Researcher: The target is the putative Se/S carrier protein-like domain-containing protein from Porphyromonas.

Target sequence: MSYEADSRFFLFSTTRDFIRAMKAAEQAELTYRVIAVPTHLSAECGMCLHISSAQEELLETILKRISIPYTIGI

Starting antibody Fv, numbered sequentially along each chain: VH: QVQLVQSGAEVKKPGASVKVSCKAFGYTESVLMLHWVRQAPGQGLEWVGWILPSLGTTNYAQKFQGRVTMTRDTSISTAYMELSRLRSDDTAVYYCARLRLDDEDDDIWGQGTMVTVSS VL: DIQMTQSPSSVSASVGDRVTIACRASESVRKFVNWYQQRPGKAPQLLIYAASNLESGVPSRFSGSGSGTDFTLTINSLQPEDFATYYCQQYKTAGPTFGGGTKLEIK

Structure prediction before any mutation:
Amino acid sequence: MSYEADSRFFLFSTTRDFIRAMKAAEQAELTYRVIAVPTHLSAECGMCLHISSAQEELLETILKRISIPYTIGI
Amino acid sequence: QVQLVQSGAEVKKPGASVKVSCKAFGYTESVLMLHWVRQAPGQGLEWVGWILPSLGTTNYAQKFQGRVTMTRDTSISTAYMELSRLRSDDTAVYYCARLRLDDEDDDIWGQGTMVTVSS
Amino acid sequence: DIQMTQSPSSVSASVGDRVTIACRASESVRKFVNWYQQRPGKAPQLLIYAASNLESGVPSRFSGSGSGTDFTLTINSLQPEDFATYYCQQYKTAGPTFGGGTKLEIK
């Protein structure tokens, strides 16, 4: 499976954190998709936020501010 | 507060399809993830899948992959679950639900839709 | 993916009894377990969320405990309206799973 080189996958350990992160991304008017965690990555929730690398820093800032734990895959 | 109201009971023959609707009333913006859960007569609760109404993104239980399609029409705050190639063991009550995730959520279930598959 | 194994599958008890229902997850779900009550012909109703928190309007005779893989629902001093089926449900993962249910019957 192949994704664009500018892809970033925000990964979560729980559904609660995934939904909170999705809501925060929506409120910040980010361009994002919700997809299943790609097979080369793993996360316990099973769903992730797929965004461009241009938005990575902004989303990280938002999630850290509201204390949502995450990891980032490429 | 949100209410979920489902379409009425259906009787279908094996091999047919059924489409159940779930209309949200009230604070429909708070329904971020809408689940479908079924229950065969005398049996337990079985998760079918969910839809994110704002995005249209879906996630289906493996058992139903290839036979279930979940859609929505945001203009009327309504979600749909379609199950194809029906067989007798699909006979169940089908619920739409918002399942509680934290202190600030509500747990909200539709009234259920009986789907009977018989020849 | 996460199996929830619920026991017993049924229990007979009398009004006033104390009943404990167990639920075990195949891997840690931390505290992310709901408990539901279902009366015949009705949709499930949430009793307990996050393993131990009572839903608004639920009588204090219901309590929940556990974390990780082992969870219990306890009903102290059973009342006639408590004879129903009870389900645990994990919501840690995006594909929630339910236990098989425990039918609580009058003795």
């Amino acid at each position: 499976m192949s994704y664009e080189a500018d892809s970033r996958f925000f990964l979560f350990s729980t559904t609660r954190d995934f939904i909170r992160a999705m809501k925060a991304a929506e409120q910040a008017e980010l361009t994002y998709r919700v997809i299943a965690v790609p097979t080369h990555l793993s996360a316990e929730c099973g769903m992730c936020l797929h965004i461009s690398s241009a938005q990575e820093e902004l989303l990280e800032t938002i999630l850290k501010r509201i204390s949502i734990p995450y990891t980032i895959g490429i | 507060q949100v209410q979920l109201v489902q379409s009425g009971a259906e009787v279908k023959k094996p091999g047919a399809s059924v489409k159940v609707s779930c209309k949200a009333f009230g604070y429909t913006e708070s329904v971020l993830m809408l689940h479908w859960v079924r229950q065969a007569p005398g049996q337990g609760l079985e998760w079918v899948g969910w839809i994110l109404p704002s995005l249209g993104t879906t996630n289906y239980a493996q058992k139903f992959q290839g036979r279930v399609t979940m859609t929505r029409d945001t203009s009327i705050s309504t979600a749909y679950m379609e199950l194809s190639r029906l067989r007798s063991d699909d006979t169940a009550v089908y619920y739409c639900a918002r399942l509680r995730l934290d202190d600030e959520d509500d747990d909200i279930w539709g009234q259920g839709t009986m789907v009977t598959v018989s020849s | 993916d996460i199996q929830m194994t619920q026991s017993p599958s049924s229990v007979s008890a009398s009004v006033g009894d104390r009943v404990t229902i167990a639920c075990r997850a195949s891997e840690s779900v931390r505290k992310f377990v709901n408990w539901y009550q279902q009366r015949p012909g009705k949709a499930p109703q949430l009793l307990i969320y996050a393993a131990s928190n009572l839903e608004s309007g639920v009588p204090s005779r219901f309590s929940g405990s556990g974390s990780g893989t082992d969870f219990t629902l306890t009903i102290n001093s059973l009342q006639p309206e408590d004879f129903a089926t009870y389900y645990c449900q994990q919501y840690k993962t995006a594909g929630p799973t339910f236990g098989g249910g425990t039918k609580l019957e009058i003795k």

Modeller: Every structure and every verdict on binding here comes from computation, not from experimental measurement.

Researcher: What does heavy-chain W50M do?

Modeller: It is expected to hurt, so the starting design remains the current lead. This CDR-H2 tryptophan rests against target M47, and methionine keeps that contact. Heavy-chain M33 and T57 gain interactions, but heavy-chain L52 loses target M22 and heavy-chain L55 loses target Y32. The broad, rigid ring may seat the loop better than a flexible side chain can.

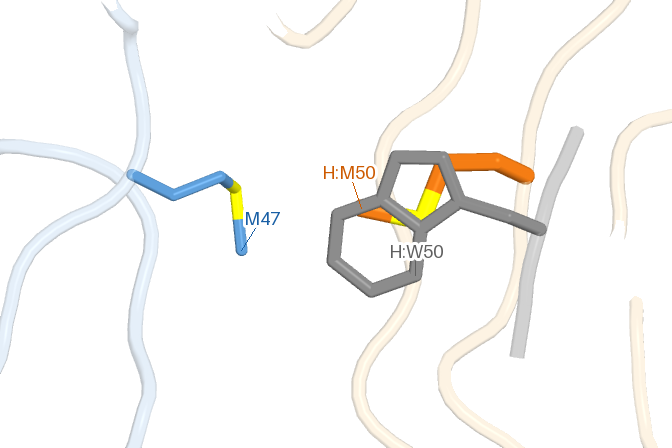
Heavy-chain W50M beside target M47, with the old side chain gray, the new one orange and the target blue. Dashes in these pictures mark polar contacts in a single prediction; the text follows the consensus of the predictions, so the two can differ.

Researcher: How does heavy-chain V31S/E104D fare?

Modeller: It is superior by the score and becomes the current lead. In CDR-H1, valine has no lasting target contact, while the smaller serine grazes target I19, M22 and K23. Nearby, heavy-chain M33 gains packing against target T15 and F18. Neither acid at position 104 in CDR-H3 steadily engages the target. A closer fit to the target helix is plausible, but the credit cannot be divided between the replacements.

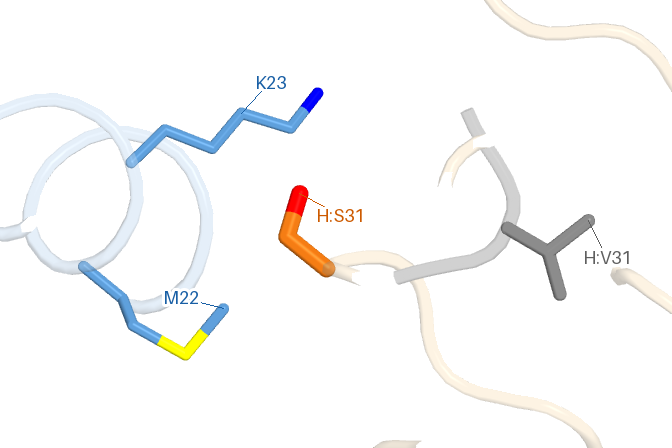
Heavy-chain V31S near target M22 and K23, with the old binder laid onto the new pose.

Researcher: What about heavy-chain L101I/D102S, in CDR-H3?

Modeller: The predicted effect is strongly negative, and the pair is dropped. In the current lead, heavy-chain L101 lies against target T15 and I19, while heavy-chain D102 forms a salt bridge with target R16. The variant cannot be placed reliably, so its contacts are unknown. Losing the charge or moving the side-chain branch closer to the backbone could each contribute.

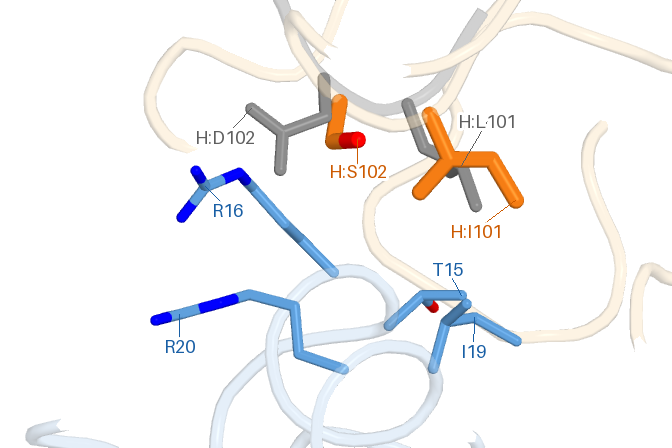
Heavy-chain L101I/D102S with target T15, R16, I19 and R20.

Researcher: And light-chain G95T?

Modeller: It is predicted to be advantageous and joins the current lead. Neither glycine nor threonine at this CDR-L3 position holds a steady contact with the target, so contacts do not explain the gain. Threonine restricts the backbone more than glycine, which might stabilize the adjacent stretch of loop that hydrogen-bonds to target T15 and C45.

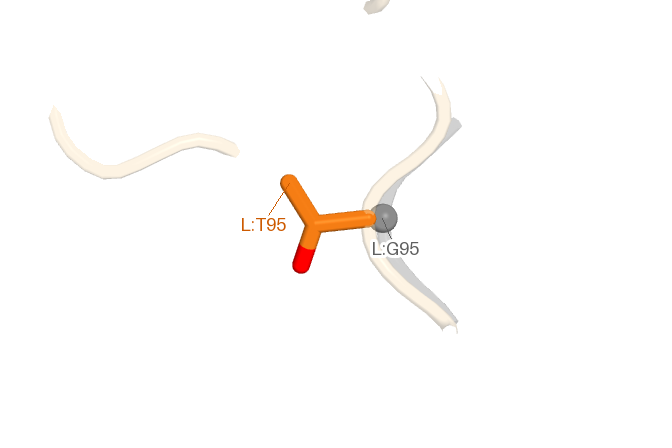
Light-chain G95T, with no target residue close enough to be drawn.

Researcher: What happens with heavy-chain D102Y/light-chain R30Q?

Modeller: That design is far inferior by the score, and the current lead stands. Both replacements remove a charged residue that has a partner: heavy-chain D102 pairs with target R16, and light-chain R30, in CDR-L1, hydrogen-bonds to target S13. No dependable pose emerges for the variant, so blaming the loss of these polar links is only an inference.

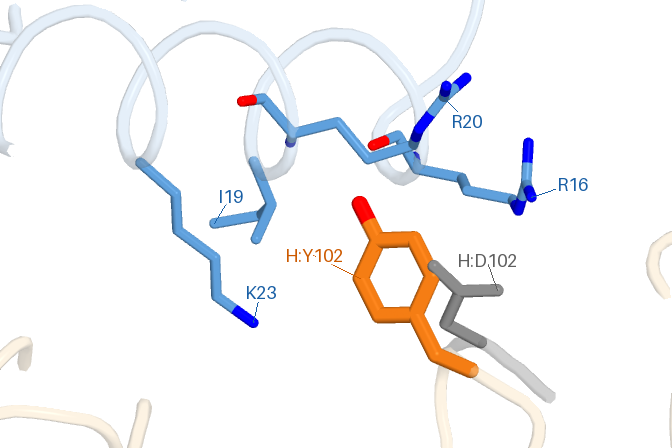
Heavy-chain D102Y laid onto the earlier design's pose, near target R16, I19, R20 and K23.

Researcher: How about heavy-chain D102E/light-chain A94H?

Modeller: It is expected to hurt badly and is not kept. The longer glutamate pairs with target K23 instead of R16. In CDR-L3, histidine reaches target F18, G46 and M47 and keeps the hydrogen bond to target T15, but loses alanine's backbone bond to target C45. Light-chain K92 also loses its salt bridge to target E44. The new contacts apparently fail to make up for those displaced.

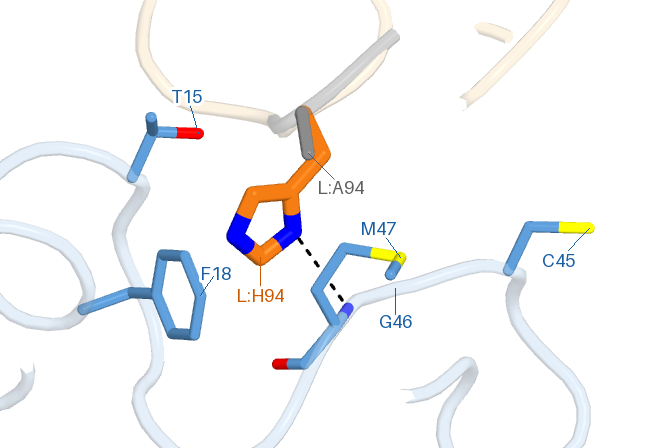
Light-chain A94H among target T15, F18, C45, G46 and M47.

Researcher: What is the prediction for light-chain F32W/A94I?

Modeller: It is predicted to be very damaging, so neither replacement carries forward. Phenylalanine in CDR-L1 touches target T14 and R16, whereas tryptophan retains only R16, and heavy-chain D102 stops packing against that arginine. Isoleucine spreads over target T15, C45, G46 and M47 but lacks the backbone bond to C45. Extra bulk at either site may disturb the fit.

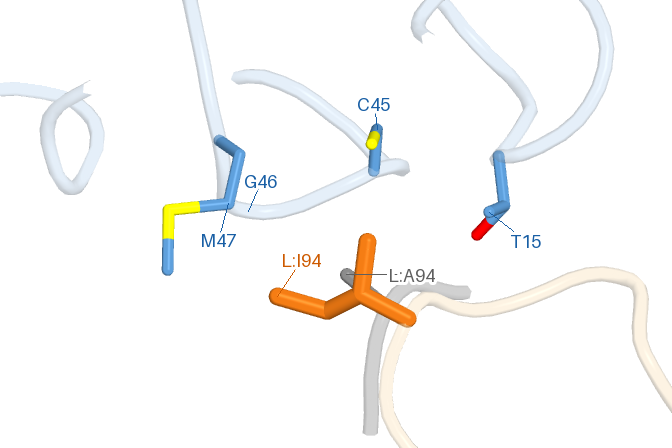
Light-chain A94I with target T15, C45, G46 and M47.

Researcher: What does heavy-chain S54K do?

Modeller: It is predicted to be tolerated, scoring about level, and the current lead keeps serine. That CDR-H2 serine has no stable target partner, while lysine reaches target E26 and forms a salt bridge. The cost of taking charges out of water and ordering a long side chain may cancel the attraction.

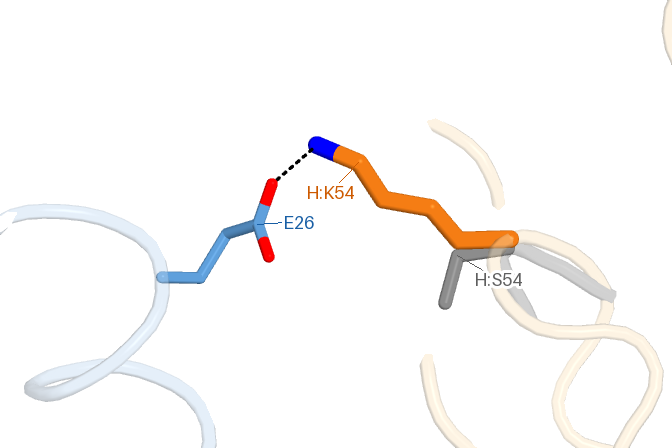
Heavy-chain S54K beside target E26.

Researcher: And heavy-chain W50L/light-chain A94V?

Modeller: The predicted effect is negative, leaving the current lead unchanged. Leucine only brushes target M47, where tryptophan packs against it. Valine preserves the backbone hydrogen bonds to target T15 and C45 and adds packing against target T15, G46 and M47. The reduced contact at heavy-chain position 50 looks the likelier cause, though this pair alone cannot establish that.

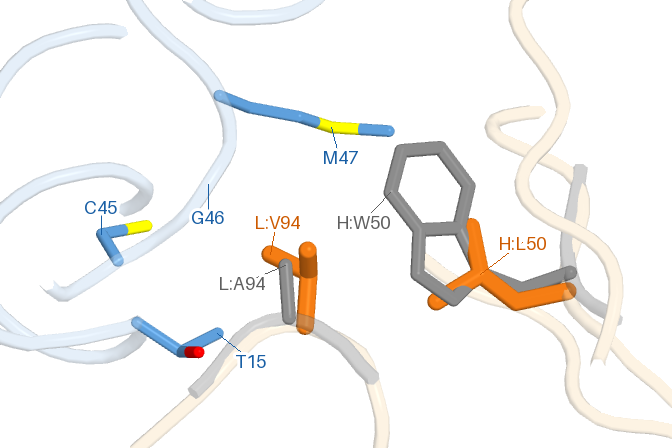
Heavy-chain W50L/light-chain A94V with target T15, C45, G46 and M47.

Researcher: How does heavy-chain L55Y/light-chain R30M compare?

Modeller: It is inferior by the score and is set aside. Tyrosine in CDR-H2 keeps leucine's contacts with target Y32 and V34, adds target M22, and hydrogen-bonds to Y32. Methionine, however, gives up arginine's hydrogen bond to target S13 and merely skims target T14. Either that loss or the strain of accommodating a ring could outweigh the added contacts.

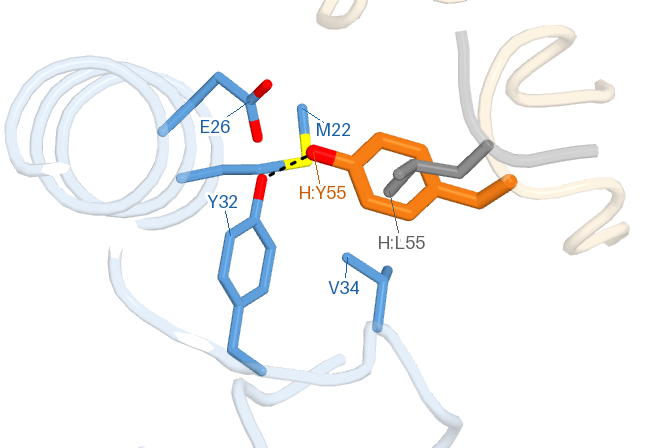
Heavy-chain L55Y with target M22, E26, Y32 and V34.

Researcher: What about heavy-chain L101D/D102N?

Modeller: It is expected to hurt greatly and is discarded. Leucine covers target T15, R16 and I19, but aspartate retains only I19, putting a charge against a hydrophobic side chain. Asparagine loses the salt bridge to target R16 and makes only glancing contacts along the helix. Heavy-chain D103 takes over the pairing with R16, so simply having an acid on that arginine seems insufficient.

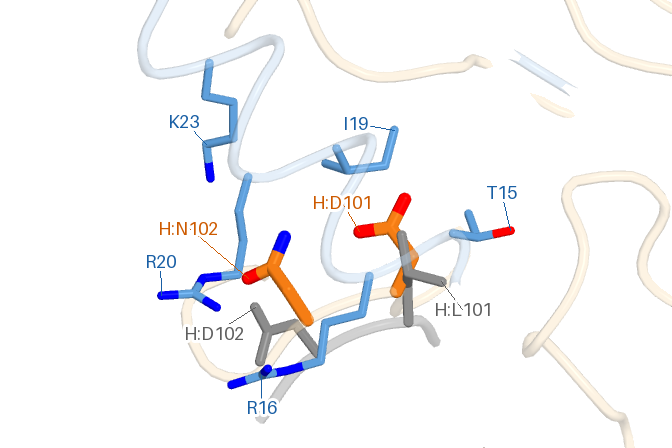
Heavy-chain L101D/D102N with target T15, R16, I19, R20 and K23.

Researcher: What comes of heavy-chain D102W/light-chain A94V?

Modeller: The predicted effect is sharply negative, and the current lead stays. The variant has no trustworthy docking arrangement, so the fate of alanine's bonds to target T15 and C45 is unknown. Tryptophan cannot reproduce aspartate's salt bridge to target R16, and a large neutral ring may suit this basic patch poorly.

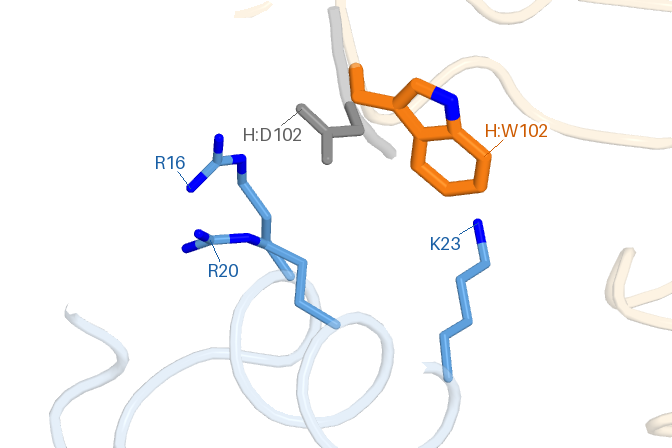
Heavy-chain D102W laid onto the earlier design's pose, near target R16, R20 and K23.

Researcher: And heavy-chain L55F/N59L, both in CDR-H2?

Modeller: The pair is much inferior by the score and is not adopted. Phenylalanine adds target M22 to leucine's contacts with target Y32 and V34. Position 59 loses its faint touch on target M47, and heavy-chain M33 loses target F18. Again a ring at position 55 adds contact in a poorer design, but each ring comes with another replacement that could be responsible.

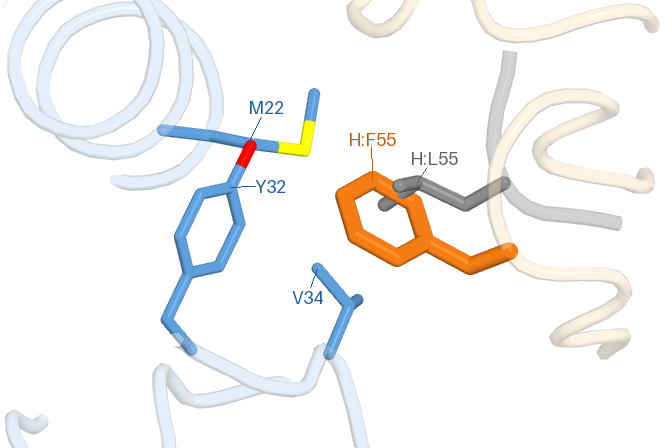
Heavy-chain L55F with target M22, Y32 and V34.

Researcher: How does heavy-chain W50Y fare?

Modeller: It is predicted to be highly damaging, so tryptophan stays. Tyrosine hardly reaches target M47, and heavy-chain M33 loses its packing against target F18. Aromatic character alone therefore seems inadequate. Together with the methionine and leucine designs, this suggests that the size and shape of tryptophan's double ring matter here.

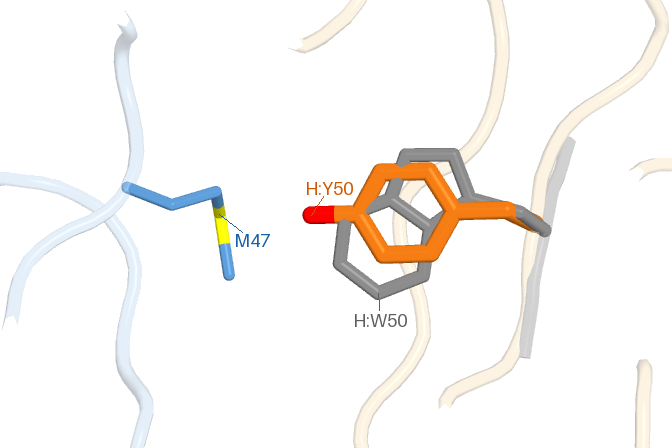
Heavy-chain W50Y beside target M47.

Researcher: What about heavy-chain S54K/light-chain A94V?

Modeller: The predicted effect is neutral, and neither replacement is carried forward. Lysine again pairs with target E26, and valine broadens alanine's packing while keeping the backbone bonds to target T15 and C45. Since the lysine alone is also neutral, valine appears tolerated. That points toward heavy-chain W50L and D102W as the harmful members of the earlier valine pairs.

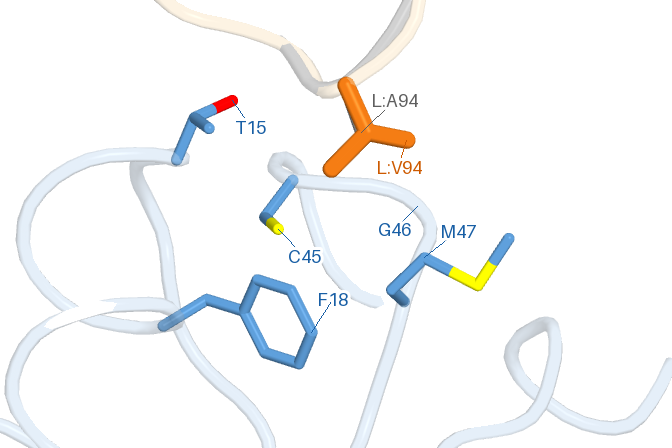
Light-chain A94V with target T15, F18, C45, G46 and M47.

Researcher: What does heavy-chain E29F/light-chain K31N do?

Modeller: It is expected to help and becomes the current lead. Neither position, in CDR-H1 and CDR-L1 respectively, has a persistent target contact before or after. Elsewhere, heavy-chain D102 switches its salt bridge from target R16 to R20, and heavy-chain M33 loses target F18. These shifts do not clearly explain the gain, which might reflect an indirect change in loop shape from either replacement.

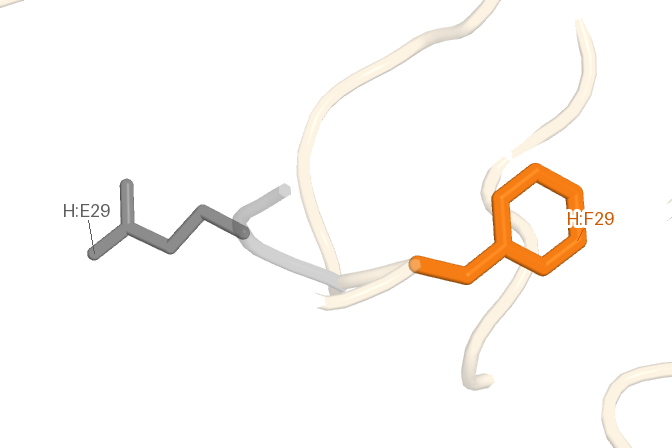
Heavy-chain E29F, with the old binder laid onto the new pose and no target residue close enough to be drawn.

Researcher: Which design is best overall?

Modeller: The one combining heavy-chain E29F/V31S/E104D with light-chain K31N/G95T. It is far superior to the start by the score, and its interface is predicted with confidence.

Final sequence: VH: QVQLVQSGAEVKKPGASVKVSCKAFGYTFSSLMLHWVRQAPGQGLEWVGWILPSLGTTNYAQKFQGRVTMTRDTSISTAYMELSRLRSDDTAVYYCARLRLDDDDDDIWGQGTMVTVSS VL: DIQMTQSPSSVSASVGDRVTIACRASESVRNFVNWYQQRPGKAPQLLIYAASNLESGVPSRFSGSGSGTDFTLTINSLQPEDFATYYCQQYKTATPTFGGGTKLEIK

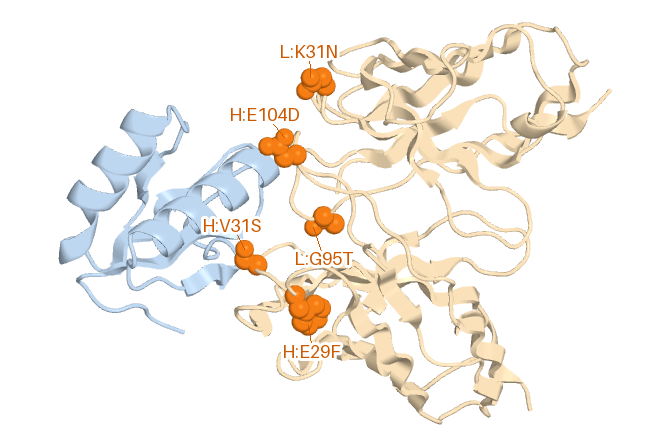
The whole final complex, with the target pale blue, the binder pale orange and side chains that differ from the start as orange spheres.

Researcher: So what does this target want from a binder?

Modeller: The predictions favor hydrophobic packing flanked by polar links. Heavy-chain W50 covers target M47, heavy-chain L52, L55 and T57 together meet target M22, Y32 and V34, and heavy-chain M33 and L101 lie against target I19. Aspartate is favored at heavy-chain position 102, facing target R16 and R20. Every design replacing it scores far lower, although none changes it alone.

Light-chain F32 rests on target T14 and R16, and light-chain K92 pairs with target E44. The backbone of light-chain positions 92 to 94 hydrogen-bonds to target T15. A small side chain at light-chain position 94, alanine or valine, can also preserve the backbone bond to target C45.

The predictions argue against shrinking heavy-chain W50 or disturbing heavy-chain L101 and D102. With less certainty, they discourage residues larger than valine at light-chain position 94, rings at heavy-chain position 55 and the loss of light-chain R30. They favor keeping the main contact residues and varying nearby loop positions with little direct contact, which is where all the retained replacements lie.